# Designing an antibody Fv against a DUF4911 protein

The target is a DUF4911 domain-containing protein from Desulfobacterales.

Target sequence: MQSVLKEYMVDKTKIGFIRFIFEAYEGIAVVTTLEAGTGHIRLAMPPDRQEEVNMVTQALKKDFYFEPR

Starting Fv, numbered sequentially along each chain: VH: EVQLLESGGGLVQPGGSLRLSCAASGFTFSDYYMSWVRQAPGKGLEWVSSIWANTGWTYYADSVKGRFTISRDNSKNTLYLQMNSLRAEDTAVYYCARAQGGNKYSGFGLGVWGQGTTVTVSS VL: QAVLTQPASLSASPGASASLTCTLRSGINVGDHLIYWYQQKPGSPPQYLLRYYSDSDKQQGSGVPSRFSGSKDASANAGILLISGLQSEDEADYYCMIEHGPAFVFGGGTKLTVL

The two are predicted to dock like this:
Amino acid sequence: MQSVLKEYMVDKTKIGFIRFIFEAYEGIAVVTTLEAGTGHIRLAMPPDRQEEVNMVTQALKKDFYFEPR
Amino acid sequence: EVQLLESGGGLVQPGGSLRLSCAASGFTFSDYYMSWVRQAPGKGLEWVSSIWANTGWTYYADSVKGRFTISRDNSKNTLYLQMNSLRAEDTAVYYCARAQGGNKYSGFGLGVWGQGTTVTVSS
Amino acid sequence: QAVLTQPASLSASPGASASLTCTLRSGINVGDHLIYWYQQKPGSPPQYLLRYYSDSDKQQGSGVPSRFSGSKDASANAGILLISGLQSEDEADYYCMIEHGPAFVFGGGTKLTVL
């Protein structure tokens, strides 16, 4: 089963924290920085973990800029 | 006017406990990440703990994990630090600090500082 | 190895400039971080001076004179605080800080002496 890729625009100062969060959450998503200066990132996740990843991204957007691309 | 006022410092023996408070005014307290930073006599600044505004997630320096607990009461505009199993190296001035902006502001940098409260751990 | 390294002391004459460095540990790229700067005078809490990400993304603290400015030296992997036109009241301890994962990390501080 191939990984699901989703792109986001985030607060660029939080990319390191976003990596920390997903690593601490059993590594359910891998964060790739597509363009650091604009906060453009990609999350790679197993298809069966998409709901858990969505719960995390929805929590993060309560506290800083984190929007789907 | 934004104000942070720490209280609850004092002299305590090793192994003891102490609870610090930080009364906040002049801003919407529930919108802001809050932190504790300490400074031992003659030493530099050391981040102790932070609590997030909306998620309420808490993080701690390795030196205090398992001994200190940060919390907040948004209805009282108050930040707390429960300090247990105190050690001599916890002796410091403890500052309450607020992030520069609310939950939509880029960066969590510490923009507003209180005057500090002194904790002395000595036998 | 310390996450942030600052020289312990620096001296400069009134009217001159002081360049205070904040070097990030190998493996942490200065280009990815907001560098925060704080001033602390004896007996007082730290005060926010400024932050610097890039020339198009920086912020001066309220009431902080324009003679204080931030920059980065990518080849040295360092943040820079420049204080020009030094005055006697600039004599203080200066700390840099970054967000690193969930933590805030401070440098050890530089004591600036104005002759």

Nothing here is measured: every structure and every effect on binding is a model's prediction.

1. We begin with light-chain P102L in CDR-L3, where proline rests against F17 and F20 on a target helix. Scored against the target, this variant shows a large loss in predicted affinity. No reliable pose emerges, so we can only infer that the compact, rigid proline shapes the loop to fit these rings in a way leucine cannot.

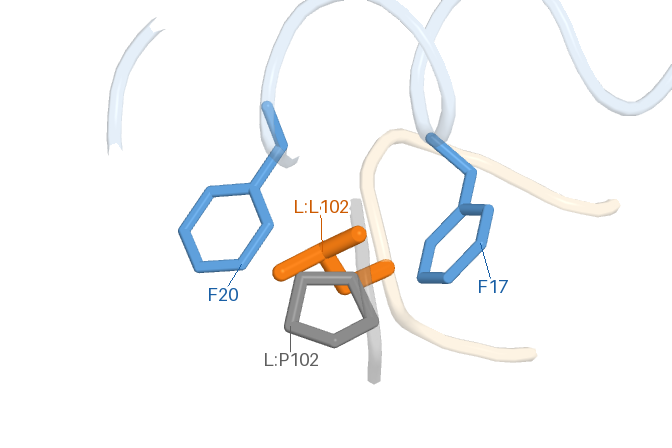
Light-chain P102L beside target F17 and F20, with the old side chain gray, the new one orange and target residues blue. Only one of the repeated predictions is pictured each time, with dashes for its possible hydrogen bonds; the discussion ignores those that don't recur across predictions.

2. The starting design remains our template, the best design so far. Light-chain Y53T replaces a CDR-L2 tyrosine that lies against target K12. Predicted affinity sinks far below the template's. The complex cannot be placed with confidence, but a plausible cause is losing the flat ring that covers the lysine's hydrocarbon stem.

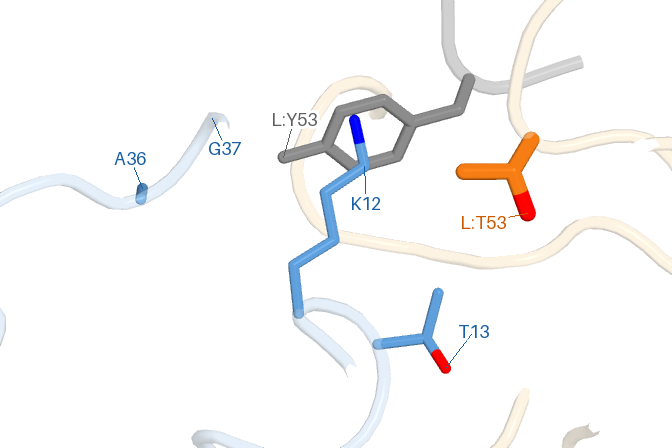
Light-chain Y53T, with target K12, T13, A36 and G37.

3. Light-chain Y53E swaps the same tyrosine, beside target K12, for glutamate. In the model, this seems to hurt binding badly. The pose is again uncertain. Glutamate could in principle pair with lysine, but an opposite charge is apparently no substitute for the ring.

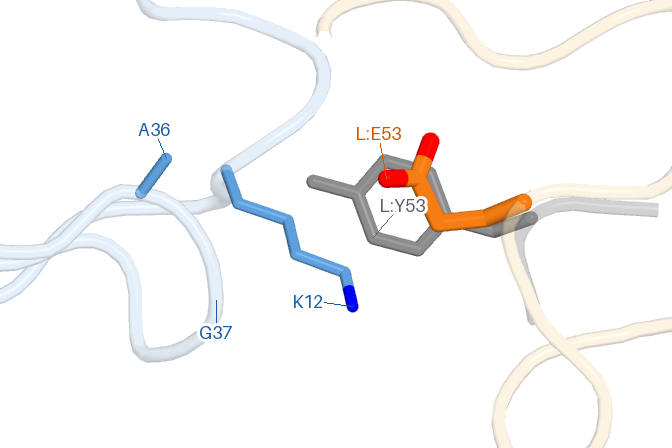
Light-chain Y53E, with target K12, A36 and G37.

4. Heavy-chain W57I changes a CDR-H2 tryptophan that spans target F17, I21, A59 and L60. Computationally, this variant binds far less favorably than the template. There is no dependable pose to inspect. Isoleucine is hydrophobic too, but probably too small to cover such a broad nonpolar patch.

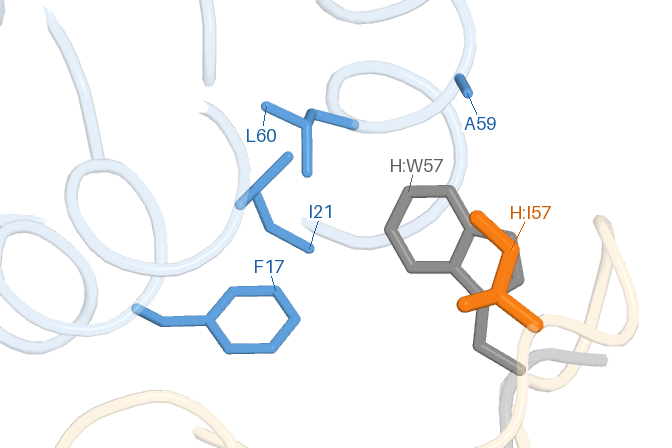
Heavy-chain W57I, with target F17, I21, A59 and L60.

5. Light-chain Y53W puts tryptophan in place of the tyrosine against target K12. Predicted binding improves, and this becomes the template. The larger ring touches both K12 and T13 of the target, which may explain the gain. Elsewhere, heavy-chain T55 now meets target K62, and heavy-chain K104 forms a backbone-to-backbone hydrogen bond with target D63.

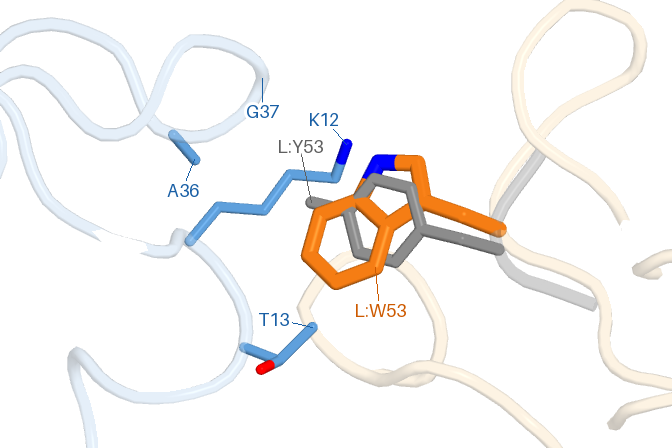
Light-chain Y53W, with target K12, T13, A36 and G37.

6. Heavy-chain K104Y alters that CDR-H3 lysine, which hydrogen-bonds to the target backbone at K61 and D63. The computed result is a loss in affinity. Tyrosine finds no stable contact, and although heavy-chain W52 gains packing against target K14, this apparently does not repay the lost bonds.

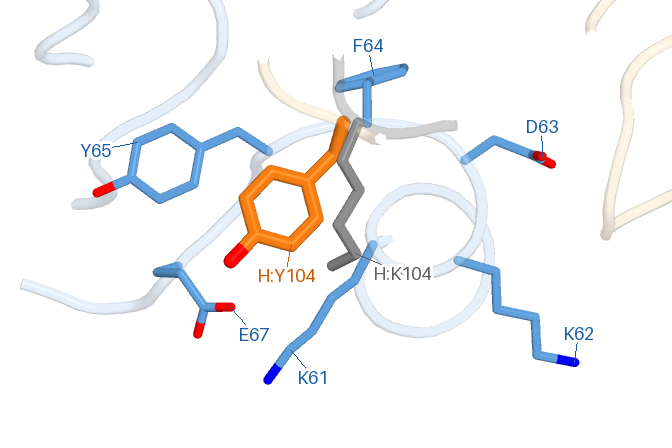
Heavy-chain K104Y, with target K61 through Y65 and E67.

7. Heavy-chain F108H replaces a CDR-H3 phenylalanine that leans on target K14. Predicted affinity rises above the template's, and we carry the mutation forward. Histidine keeps the packing and adds a hydrogen bond to that lysine, likely suiting both its nonpolar stem and its polar tip. Heavy-chain Y33 and N103 gain bonds to the target backbone, while heavy-chain N54 and K104 each lose a bond to target D63.

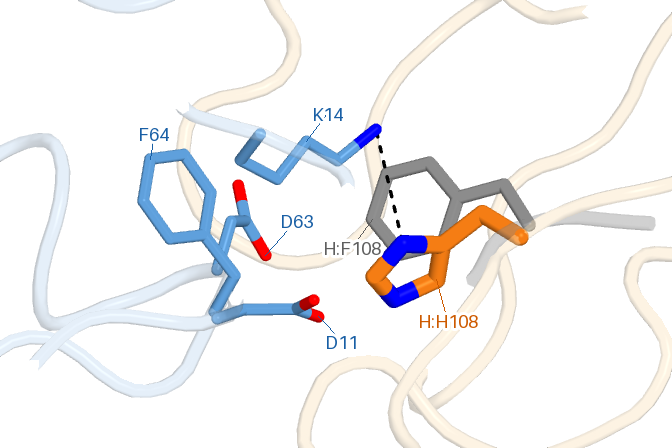
Heavy-chain F108H, with target D11, K14, D63 and F64.

8. The next step is heavy-chain Y33T in CDR-H1. The tyrosine touches target K14 and D63 and hydrogen-bonds to the latter's backbone. The mutation seems to hurt modelled binding. Threonine makes no lasting contact, probably for lack of reach, and heavy-chain N103 loses contacts with target K62 and D63.

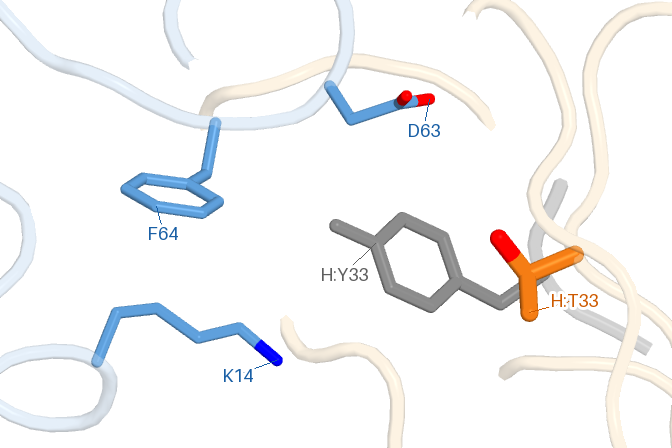
Heavy-chain Y33T, with target K14, D63 and F64.

9. Heavy-chain S106G removes a CDR-H3 hydroxyl that hydrogen-bonds to D11 in a target loop. Computationally, this variant binds much less favorably than the template. Glycine only grazes that aspartate, and heavy-chain N103 and K104 lose their bonds to the target backbone. Beyond the missing hydroxyl, added flexibility may unsettle CDR-H3.

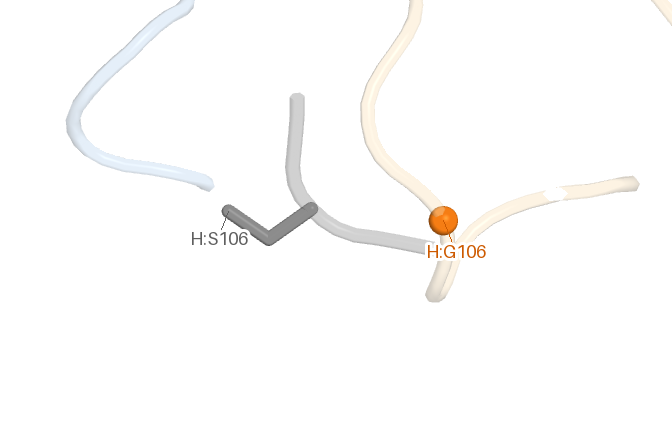
Heavy-chain S106G, with the old binder laid onto the new pose and no target residue near enough to draw.

10. Heavy-chain T55R changes a CDR-H2 threonine that sits against target K62 and D63, bonding to D63 through both side chain and backbone. Predicted binding is severely impaired. Arginine touches only target A59 and forms no salt bridge with the aspartate. It is probably too long for this close-fitting polar site, where heavy-chain Y33 and N54 also lose hydrogen bonds.

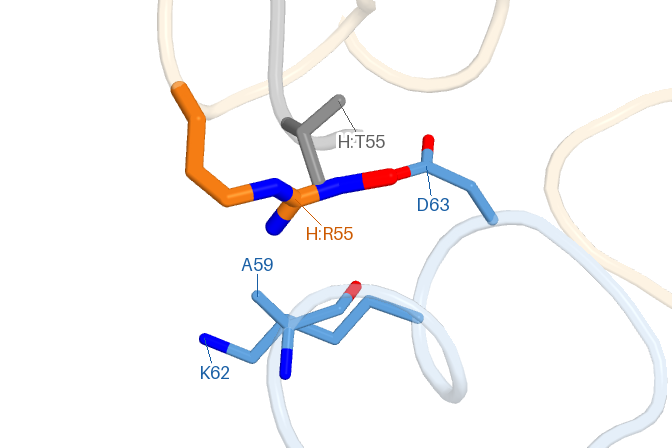
Heavy-chain T55R, with target A59, K62 and D63.

11. Next door is heavy-chain N54S. The asparagine touches target K62, bonds to its backbone, and uses its own backbone to bond to target D63. This variant shows a gain in predicted affinity and becomes the template. Serine makes the same contacts, so they alone do not explain the gain. Its smaller size may let other residues settle closer: heavy-chain W52 and light-chain E99 now pack against target K14, and heavy-chain K104 against target D63.

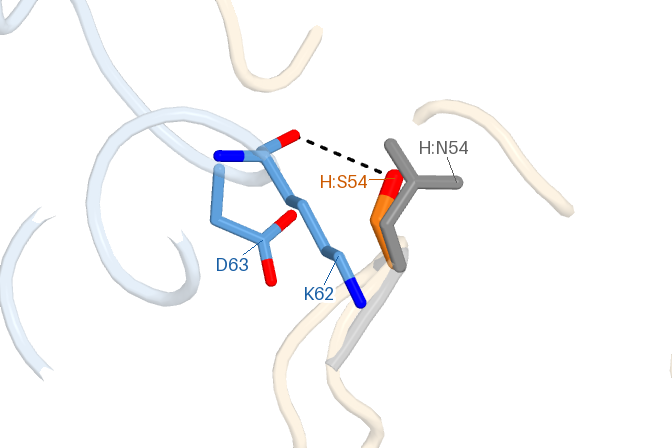
Heavy-chain N54S, with target K62 and D63.

12. Heavy-chain W52Y replaces the CDR-H2 tryptophan nestled among target K14, F17, D63 and F64. Expected affinity falls below the template's. Tyrosine keeps target F17 and D63 but gives up K14 and F64, suggesting that it takes the larger ring system to bridge this site.

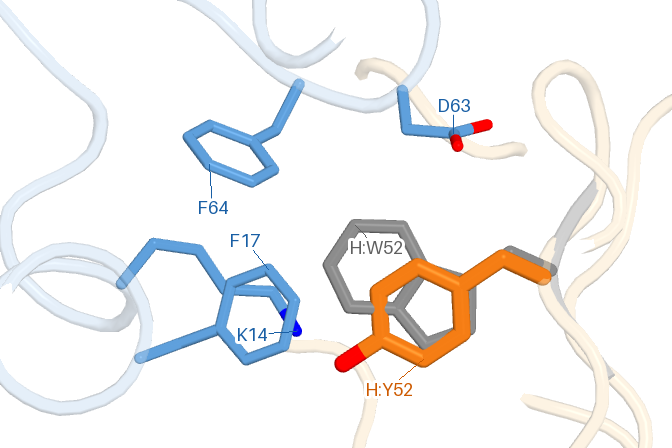
Heavy-chain W52Y, with target K14, F17, D63 and F64.

13. Heavy-chain N103E changes a CDR-H3 asparagine that hydrogen-bonds to target D63 and the backbone of target K62. In the model, this seems to hurt binding greatly. Glutamate still lies against the aspartate but loses those bonds, and repulsion between the neighboring negative charges likely adds to the cost.

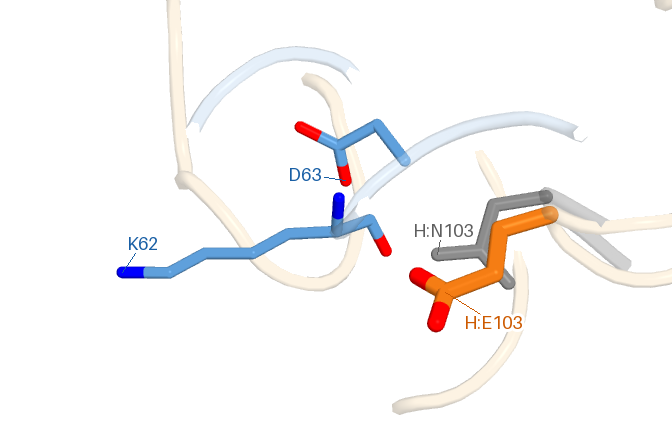
Heavy-chain N103E, with target K62 and D63.

14. Heavy-chain K104E reverses the charge of a lysine that now bonds to the backbone of target K61 and rests on target D63 and F64. Computed binding compares very unfavorably with the template's. Glutamate holds no steady contact, plausibly because it cannot donate a hydrogen bond to a backbone carbonyl and is repelled by the aspartate. Together with the tyrosine result, this points to a need for lysine's flexible reach and amino group.

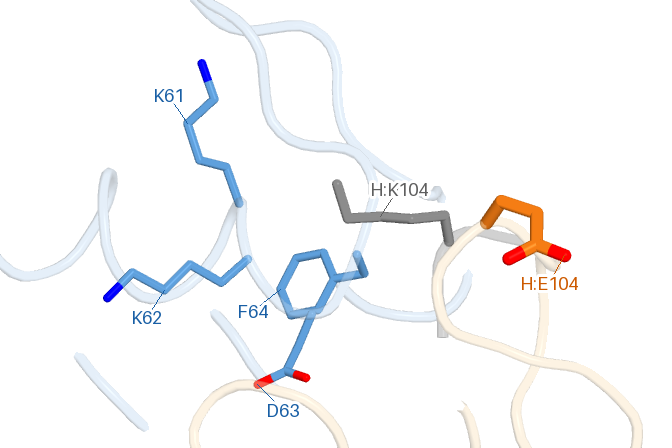
Heavy-chain K104E, with target K61, K62, D63 and F64.

15. Heavy-chain Y33V returns to the tyrosine that contacts target K14 and D63. Binding is predicted to be strongly impaired. Valine, short and without a hydroxyl, keeps neither the packing nor the bond to the target backbone. Heavy-chain G107 and H108 gain hydrogen bonds, but these apparently cannot compensate.

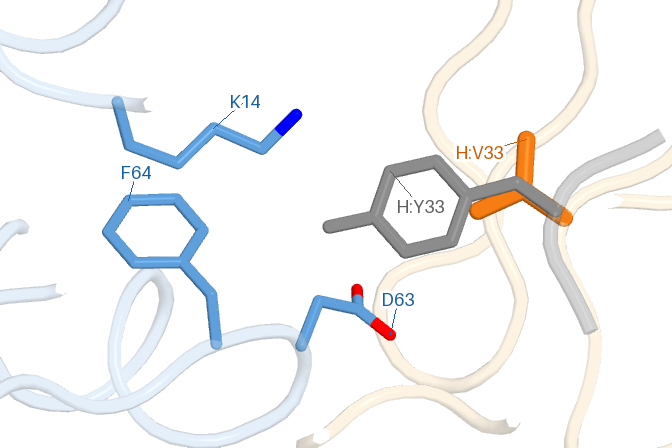
Heavy-chain Y33V, with target K14, D63 and F64.

16. Heavy-chain A53N enlarges a CDR-H2 alanine that only brushes target D63. The prediction is a large loss in affinity. Asparagine makes equally little contact, so the cause is probably indirect. Its bulk may displace neighbors, since heavy-chain Y33 and W52 lose their packing on target K14, and heavy-chain N103 loses its bond to target D63.

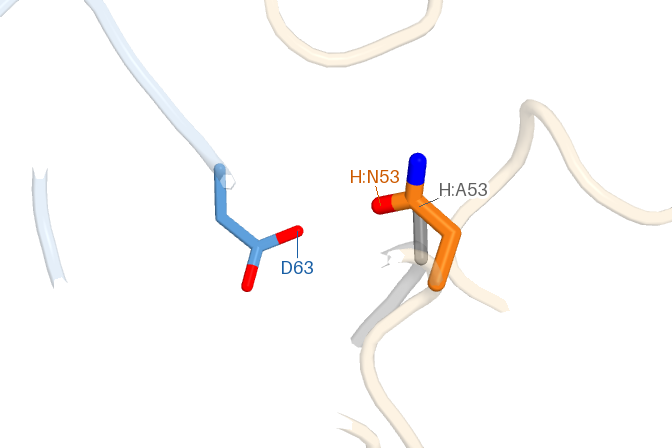
Heavy-chain A53N, with target D63.

17. Light-chain W53Q exchanges the tryptophan lying against target K12 for glutamine. Modelled affinity drops below the template's. Glutamine has no persistent contact with the target, which supports the idea that this position needs a broad aromatic face.

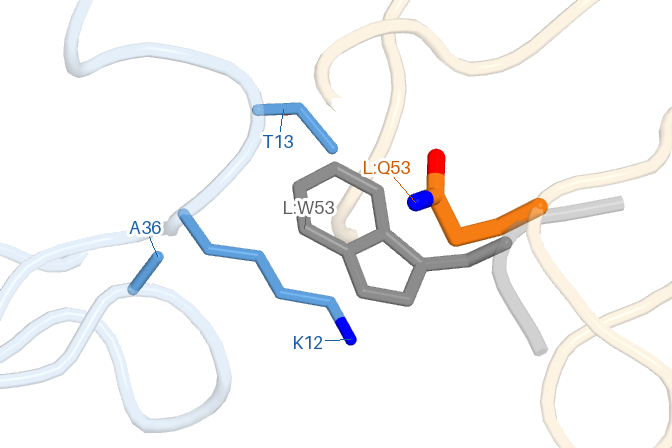
Light-chain W53Q, with target K12, T13 and A36.

18. Heavy-chain Y33N puts a small amide in place of the tyrosine that touches target K14 and bonds to the backbone of target D63. This seems to hurt predicted binding sharply. Asparagine scarcely reaches the aspartate. As with threonine, the ability to hydrogen-bond appears to be of little use without tyrosine's length and ring.

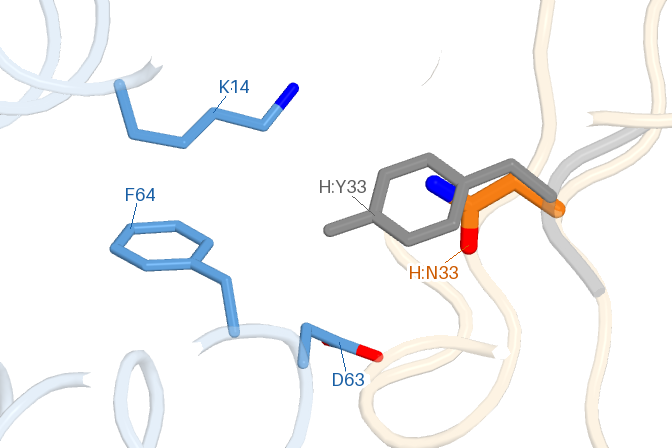
Heavy-chain Y33N, with target K14, D63 and F64.

The best design is the template from step 11, carrying light-chain Y53W, heavy-chain F108H and heavy-chain N54S. It is predicted to bind far better than the starting Fv, and its interface is modelled with confidence.

Final design: VH: EVQLLESGGGLVQPGGSLRLSCAASGFTFSDYYMSWVRQAPGKGLEWVSSIWASTGWTYYADSVKGRFTISRDNSKNTLYLQMNSLRAEDTAVYYCARAQGGNKYSGHGLGVWGQGTTVTVSS VL: QAVLTQPASLSASPGASASLTCTLRSGINVGDHLIYWYQQKPGSPPQYLLRYWSDSDKQQGSGVPSRFSGSKDASANAGILLISGLQSEDEADYYCMIEHGPAFVFGGGTKLTVL

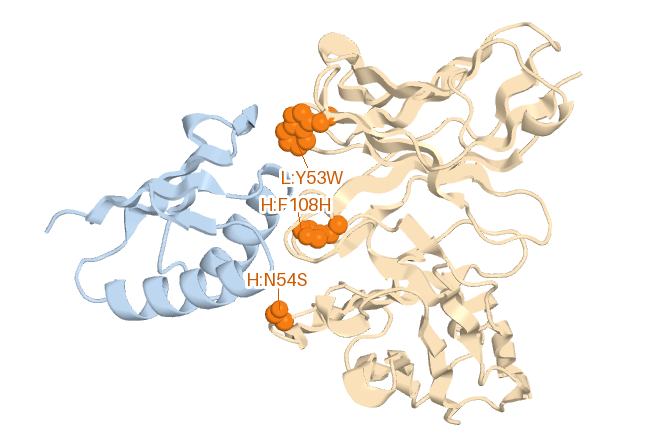
The whole final complex, with the target pale blue, the binder pale orange and side chains that differ from the start as orange spheres.

So what does this target want from a binder? On its nonpolar surface, around F17, F20, I21, L60 and F64, the predictions favor tryptophans at heavy-chain 52 and 57 and proline at light-chain 102. They also favor rings against its lysines: tryptophan at light-chain 53 for target K12, and histidine at heavy-chain 108 with tyrosine at heavy-chain 33 for target K14. Light-chain D57 and E99 form salt bridges with these lysines, though no step tests them.

Around target K61 to D63, the predictions favor well-placed hydrogen-bond donors: heavy-chain S54, T55, N103 and K104, with a small alanine at heavy-chain 53. Target D11 is served by the hydroxyl of heavy-chain S106. What the predictions argue against is shrinking the large aromatics, crowding the CDR-H2 turn, removing that hydroxyl, and bringing negative charge near target D63. Nor do they reward trading a side chain that fits for one that merely offers an opposite charge.